Mutating a minibinder against endoribonuclease YbeY

The binder covers a surface of Verrucomicrobiota YbeY where a helix bearing two adjacent phenylalanines meets hydrophobic strand residues, bordered by histidines and charged side chains. Binder helices lie across this patch, and the tail runs along a target strand.

Target: MSSNPPPEHLPELLLVNRQRTVSYDVKFIRRIGELAMPHCVAACKSDEAALASLRSVEVSIVSDKTIAKVHGEFFDDPTPTDVITFLHGELVLGAETIRANAKTYRQSPNDEAALCVVHGLLHLAGWNDLRKREAESMAKRQEKIFQLARAALKSA

Starting binder: MRERVEVLKALARGEFSGEPPELKEELEEFSDEELFELLRINVRKYLEELARGGEDSRIESIRMILEVLKKVLREKFPGDPDAARRLAMTSPQQ

Predicted complex (target, then binder):
Amino acid sequence: MSSNPPPEHLPELLLVNRQRTVSYDVKFIRRIGELAMPHCVAACKSDEAALASLRSVEVSIVSDKTIAKVHGEFFDDPTPTDVITFLHGELVLGAETIRANAKTYRQSPNDEAALCVVHGLLHLAGWNDLRKREAESMAKRQEKIFQLARAALKSA
Amino acid sequence: MRERVEVLKALARGEFSGEPPELKEELEEFSDEELFELLRINVRKYLEELARGGEDSRIESIRMILEVLKKVLREKFPGDPDAARRLAMTSPQQ
């Protein structure tokens, strides 16, 4: 056992689209998340990070109405948001907020959604964005991982 | 024992016939693993019911279970930054 690393166990990424208001390329978003996963696991802040032990992460793309209800329930803020990360391995993406953010950042909605998945995976890996310096560090790692996953997709 | 299993099964279906204080007492007797599994199941049920426009009473039952679960889980990890992040995170309010 101590003579080699254990077999690589990467969480399975599952994606469920639970809304029809915004058209998303679900296959692209799922594939970016899958390609990002090894980098997010490698970026775990400790072996106690949720991502280090999860068997799966489920991504649910929902309407802003739905995510606002979840946001209200768990954070006492019943407004939409782009992503909520549950440490049990669930990422909830707010479809309309993501589309609006994509426009603001001059990115496609599909790229912005995929970035939100990477963002959630980094939260599961123990990263936080509560303070400005930490948010800047997390954003840089998120972008690097997204670009690595995007490059890997083109090489496939 | 058997009663606890039946309560666990009902909660996994998003069902509880008592009031929030009784639910809290029941949940306090479950292991951390059982509580996080109930959270996973009920979050997914909540998302499903909201998306399909399910019955209001069904959605409210699940919401009540989630609210009490959240309270019990947060009480297990007070003041520990890593423990406080064991439930969920959202984007900063900026």
């Amino acid at each position: 056992m101590s003579s080699n690393p254990p077999p690589e166990h990467l969480p399975e990424l599952l994606l469920v689209n639970r809304q029809r208001t915004v058209s998303y390329d679900v296959k692209f978003i799922r594939r970016i998340g899958e390609l990002a996963m090894p980098h997010c696991v490698a970026a775990c802040k400790s072996d106690e990070a949720a991502l280090a032990s999860l068997r799966s992460v489920e991504v649910s793309i929902v309407s802003d109405k739905t995510i606002a209800k979840v946001h209200g329930e768990f954070f006492d803020d019943p407004t939409p948001t782009d992503v909520i990360t549950f440490l049990h391995g669930e990422l909830v993406l707010g479809a309309e907020t993501i589309r609006a953010n994509a426009k603001t950042y001059r990115q496609s909605p599909n790229d912005e959604a995929a970035l939100c998945v990477v963002h959630g995976l980094l939260h599961l890996a123990g990263w936080n964005d509560l303070r400005k310096r930490e948010a800047e560090s997390m954003a840089k790692r998120q972008e690097k991982i997204f670009q690595l996953a995007r490059a890997a997709l083109k090489s496939a | 024992m058997r009663e606890r299993v039946e309560v666990l099964k009902a909660l996994a279906r998003g069902e509880f016939s008592g009031e929030p204080p009784e639910l809290k007492e029941e949940l306090e007797e479950f292991s951390d693993e059982e509580l996080f599994e109930l959270l996973r199941i009920n979050v997914r049920k909540y998302l499903e019911e909201l998306a399909r426009g399910g019955e209001d009473s069904r959605i409210e039952s699940i919401r009540m279970i989630l609210e009490v679960l959240k309270k019990v889980l947060r009480e297990k990890f007070p003041g520990d930054p890593d423990a406080a992040r064991r439930l969920a995170m959202t984007s900063p309010q900026q």

All structures and binding effects here are computed, not measured in a laboratory. Each round mutates the parent, meaning the best binder so far.

1. Should R to Y at position 44, L to W at 50, K to W at 70 and R to V at 85 be considered a gain-of-binding combination? Prediction: No, it loses binding heavily. No reliable complex emerges. Removing the salt bridge from R44 to target E58 may contribute, as may crowding by two tryptophans.

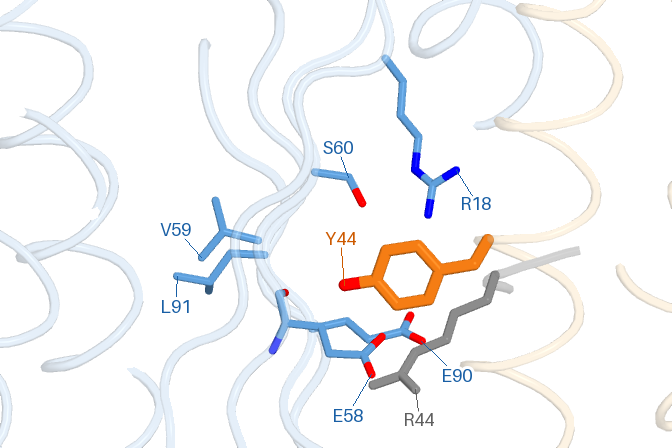
R to Y at position 44, with the old side chain gray, the new one orange, and target residues including R18 and E58 blue. Only one of the repeated predictions is pictured each time, with dashes for its possible hydrogen bonds; the description keeps to bonds found in a majority of the models.

2. Where does M to Q at position 89, with T to I at 90, land relative to the parent? Prediction: Far below it. Q89 adds a hydrogen bond to target H123, but I90 lacks the hydroxyl of threonine and loses the bond to target H71. That loss, or burying a polar glutamine, could be responsible.

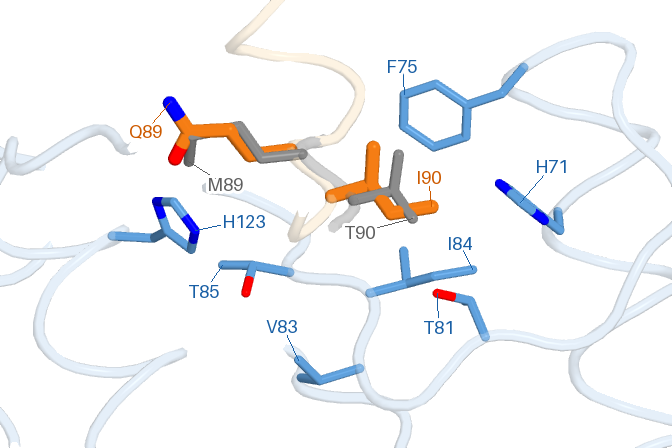
M to Q at 89 and T to I at 90, with target H71 and H123.

3. Does L to F at position 47, with R to Q at 63, L to F at 87 and A to N at 88, favor binding or disfavor it? Prediction: It strongly disfavors it. The binder's placement becomes uncertain. Glutamine cannot keep the salt bridge to target E73, and polar asparagine may suit target F75 and F86 poorly.

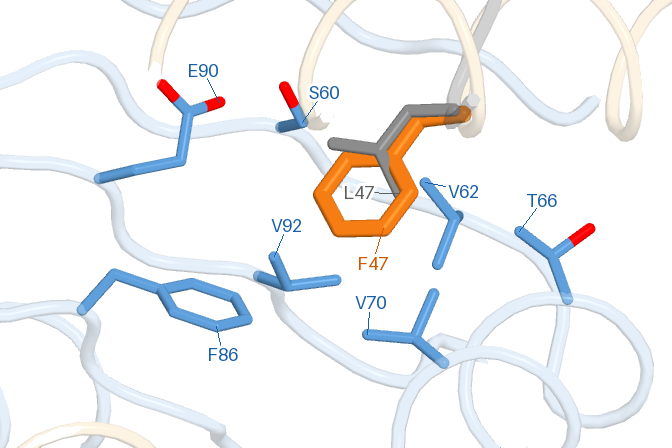
L to F at 47, with target V62, V70 and V92.

4. Is F to M at position 36, with M to I at 89, a gain-of-binding variant? Prediction: Yes, it gains binding and becomes the parent. M36 newly grazes target H88, while I89 keeps the backbone hydrogen bond to target T85 and the packing against target H123. Branched isoleucine may favor an extended tail, but the contacts offer little explanation.

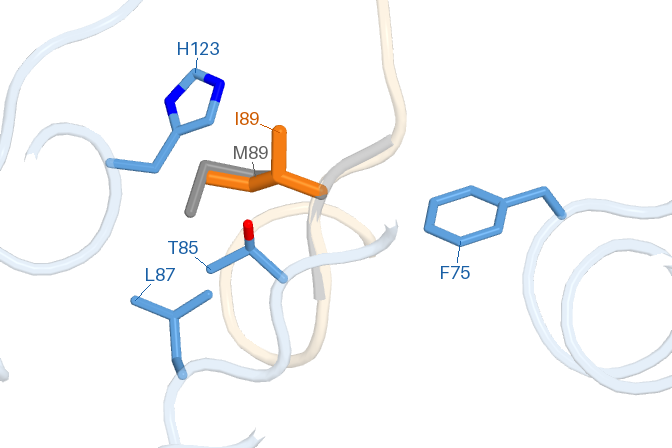
M to I at 89, with target T85 and H123.

5. Where do L to I at position 11, R to N at 85, R to D at 86 and A to F at 88 leave the design? Prediction: On par with the parent, which stays. F88 adds target F74 to its aromatic neighbors. Losses may offset this: position 85 leaves target L130, and binder K70 loses its salt bridge to target E73.

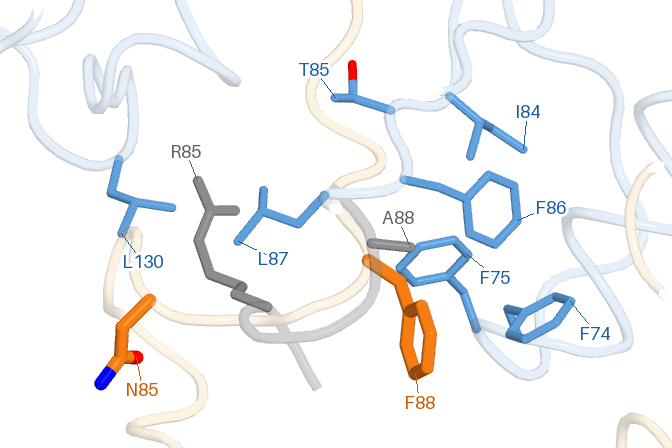
A to F at 88 and R to N at 85, with target F74, F75, F86 and L130.

6. Does Y to F at position 46, with L to V at 47, favor or disfavor binding? Prediction: Neither, it seems, so the parent stays. F46 still rests on target V70, suggesting the hydroxyl is dispensable. The shorter V47 only brushes target E90 and V92, where leucine fits closely.

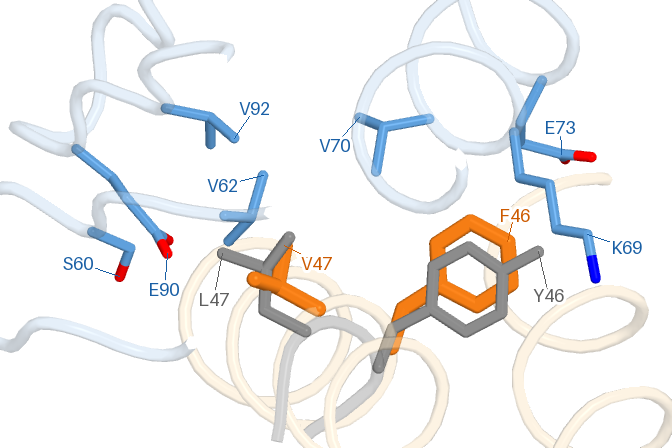
Y to F at 46 and L to V at 47, with target V70, E73 and V92.

7. Should I to A at position 89, with P to Y at 92, count as a gain of binding? Prediction: No, it loses binding. A89 keeps the backbone bond to target T85, and Y92 adds contact with target H119. However, alanine presumably covers less of target H123, and binder E67 loses a hydrogen bond to target E73.

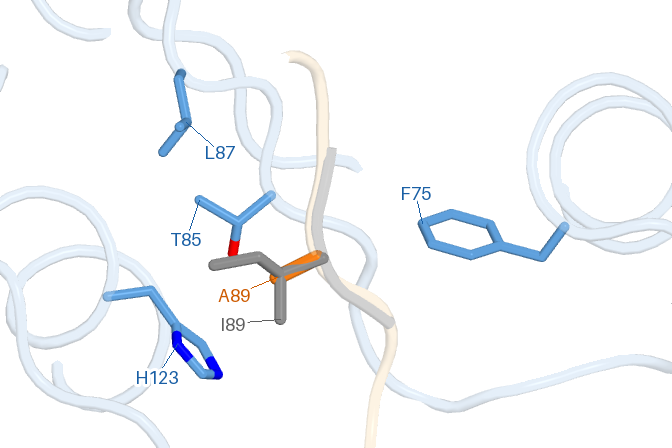
I to A at 89, with target T85, L87 and H123.

8. Where does Y to K at position 46, with L to E at 50, R to K at 86 and L to K at 87, land? Prediction: Far below the parent. No dependable structure results. Charges replace side chains that cover target V70, T66 and K69, plausibly spoiling nonpolar packing.

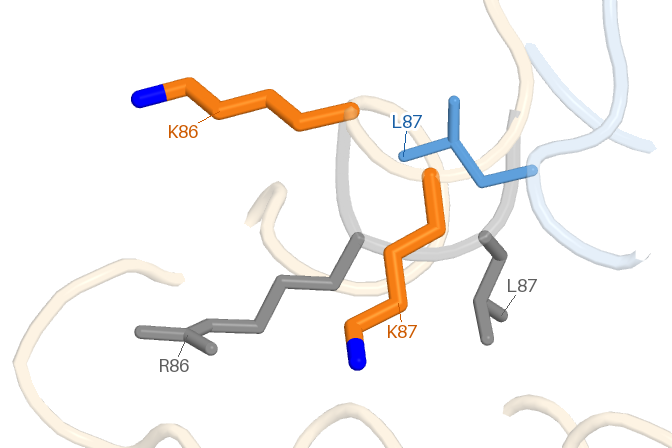
R to K at 86 and L to K at 87, beside the target's own L87.

9. Do R to E at position 40, L to I at 66, I to L at 89 and P to F at 92 favor or disfavor binding? Prediction: They strongly disfavor it. In the parent, R40, I89 and P92 meet target H88, H123 and D129 respectively. The variant cannot be placed reliably, leaving the cause unresolved.

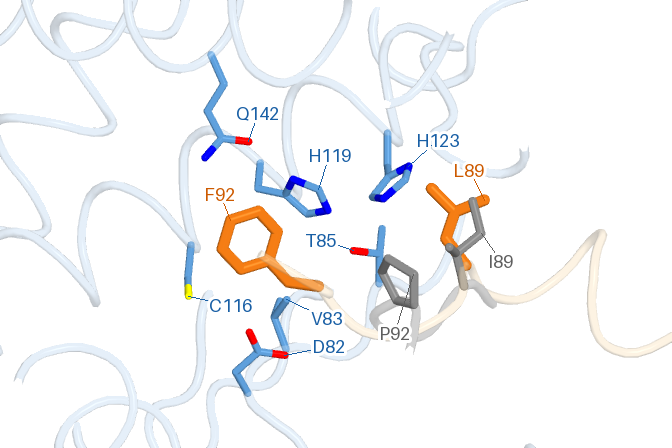
I to L at 89 and P to F at 92, with target T85, H119 and H123.

10. Is R to K at position 63, with R to L at 85, a gain-of-binding variant? Prediction: No, it loses a great deal. K63 keeps the charge but loses the salt bridge to target E73, and L85 gives up target L130. The long reach of arginine may matter at 63, though the two effects cannot be separated.

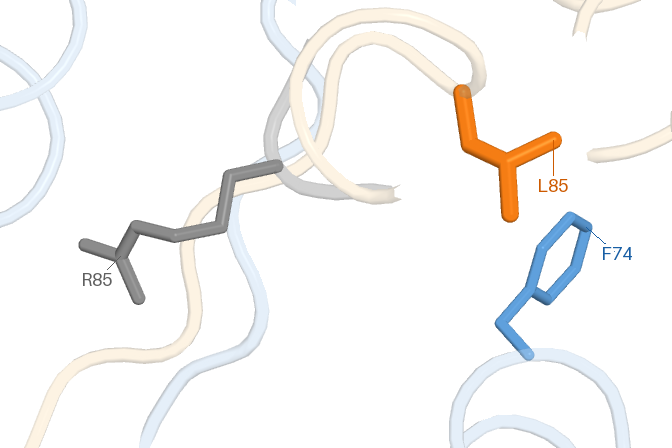
R to L at 85 near target F74, with the old binder overlaid on the new pose.

11. Where do L to V at position 47, E to S at 67, A to V at 88 and T to R at 90 place the design? Prediction: Above the parent, which it replaces. R90 keeps the hydrogen bond to target H71 and adds a salt bridge to target D77. V88 reaches target F74 as well as F75 and F86, S67 removes a negative charge beside target E73, and V47 loosens contact with target V92. Better charge matching and aromatic coverage plausibly share the credit.

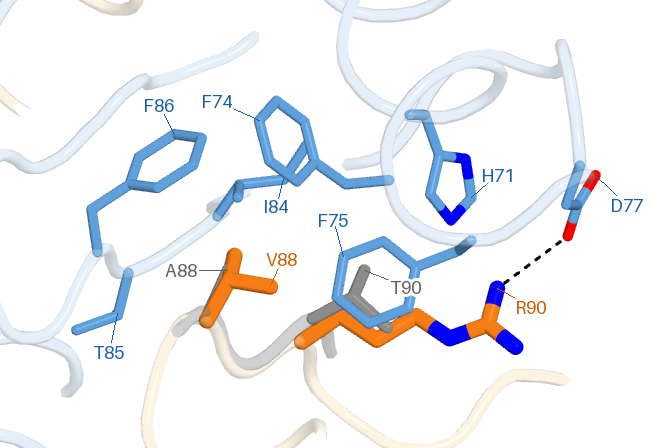
T to R at 90 and A to V at 88, with target H71, F74, F75 and D77.

12. Does V to R at position 47, with V to F at 88, I to N at 89 and R to H at 90, favor or disfavor binding? Prediction: It disfavors it sharply. No convincing complex forms. R47 would put a charge near target V62, V70 and V92, and H90 is unlikely to keep the salt bridge to target D77.

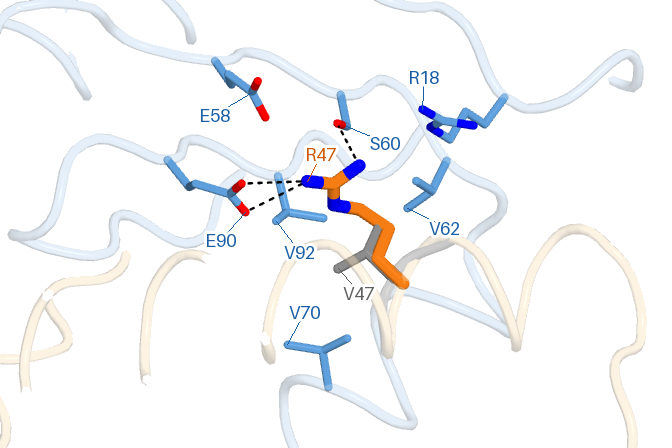
V to R at 47, with target V62, V70, E90 and V92.

13. Should R to K at position 44, with V to L at 47, be considered a gain of binding? Prediction: No, binding is neutral, and the parent stays. K44 preserves the salt bridge to target E58, suggesting either positive residue serves. L47 regains close contact with target E90 and V92, while binder V43 loses its contact with target F74.

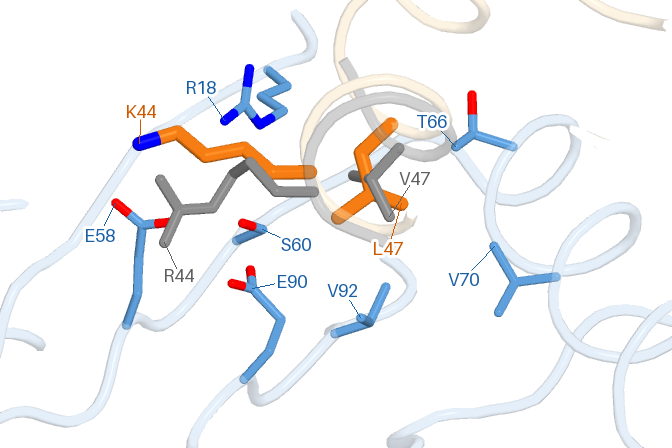
R to K at 44 and V to L at 47, with target E58, E90 and V92.

14. Where does Y to S at position 46, with S to G at 67, K to R at 70 and R to F at 85, land? Prediction: Far below the parent. The binder shifts: S46 leaves target V70, R70 loses target E73 and F74, and F85 trades target L130 for F86. The backbone bond between binder L87 and target L87 also breaks.

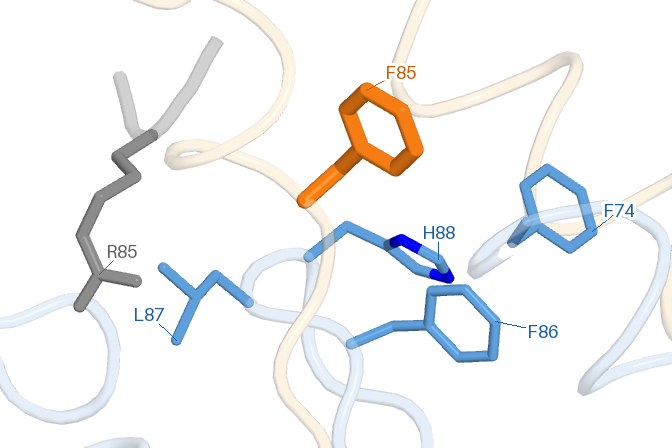
R to F at 85 near target F86 and L87, with the old binder overlaid on the new pose.

15. Do R to Y at position 40, E to Y at 48, R to V at 74 and P to K at 92 favor or disfavor binding? Prediction: They disfavor it. Y40 still lies against target H88 and Y48 against target R18, but the salt bridge to R18 disappears, and K92 leaves target D129. Either loss may contribute.

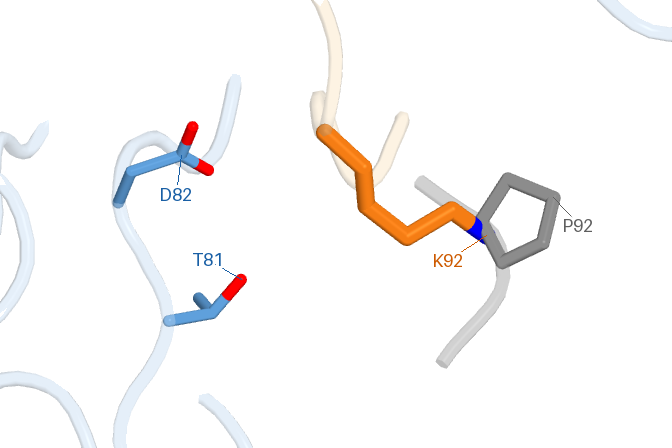
P to K at 92, with target T81 and D82.

16. Is V to Q at position 47, with L to R at 87, V to T at 88 and R to M at 90, a gain-of-binding variant? Prediction: No, it loses binding heavily. The new contacts are uncertain, but methionine cannot form the salt bridge to target D77, and threonine would bring a hydroxyl among the target's phenylalanines.

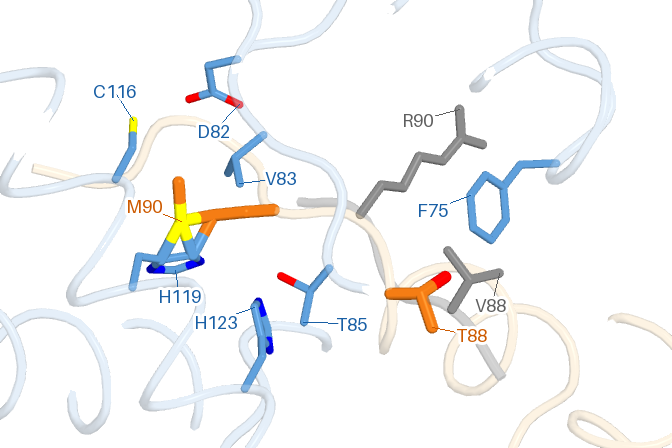
R to M at 90 and V to T at 88, with target F75, T85 and H123.

The best design comes from round 11 and is predicted to bind far better than the start. It carries M36 and I89 from round 4, plus V47, S67, V88 and R90.

Final binder: MRERVEVLKALARGEFSGEPPELKEELEEFSDEELMELLRINVRKYVEELARGGEDSRIESIRMILSVLKKVLREKFPGDPDAARRLVIRSPQQ

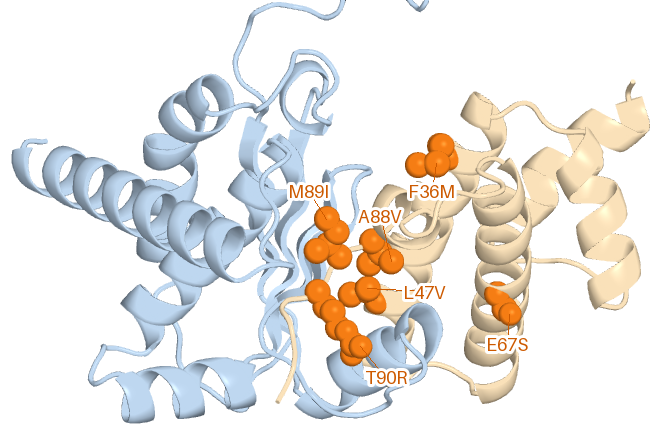
The final complex, with the target pale blue, the binder pale orange and the mutated side chains as orange spheres.

In the binder's tail, the predictions favor backbone bonds from positions 87 and 89 to target L87 and T85, a hydrophobic residue at 88 against target F74, F75 and F86, isoleucine at 89 against target H123, and arginine at 90 reaching target H71 and D77.

Along the helices, they favor nonpolar packing at 39, 43 and 50, an aromatic ring at 46, and leucine or valine at 47. The preferred designs also complement the surrounding charges: a positive residue at 44 for target E58, glutamate at 48 for target R18, and R63 and K70 with a neutral 67 around target E73.

They disfavor variants that put polar or charged side chains at 46, 47, 88 or 89, or that give up the salt bridges at 44, 48, 63 or 90. Because every round combines mutations, each of these positional preferences remains an inference.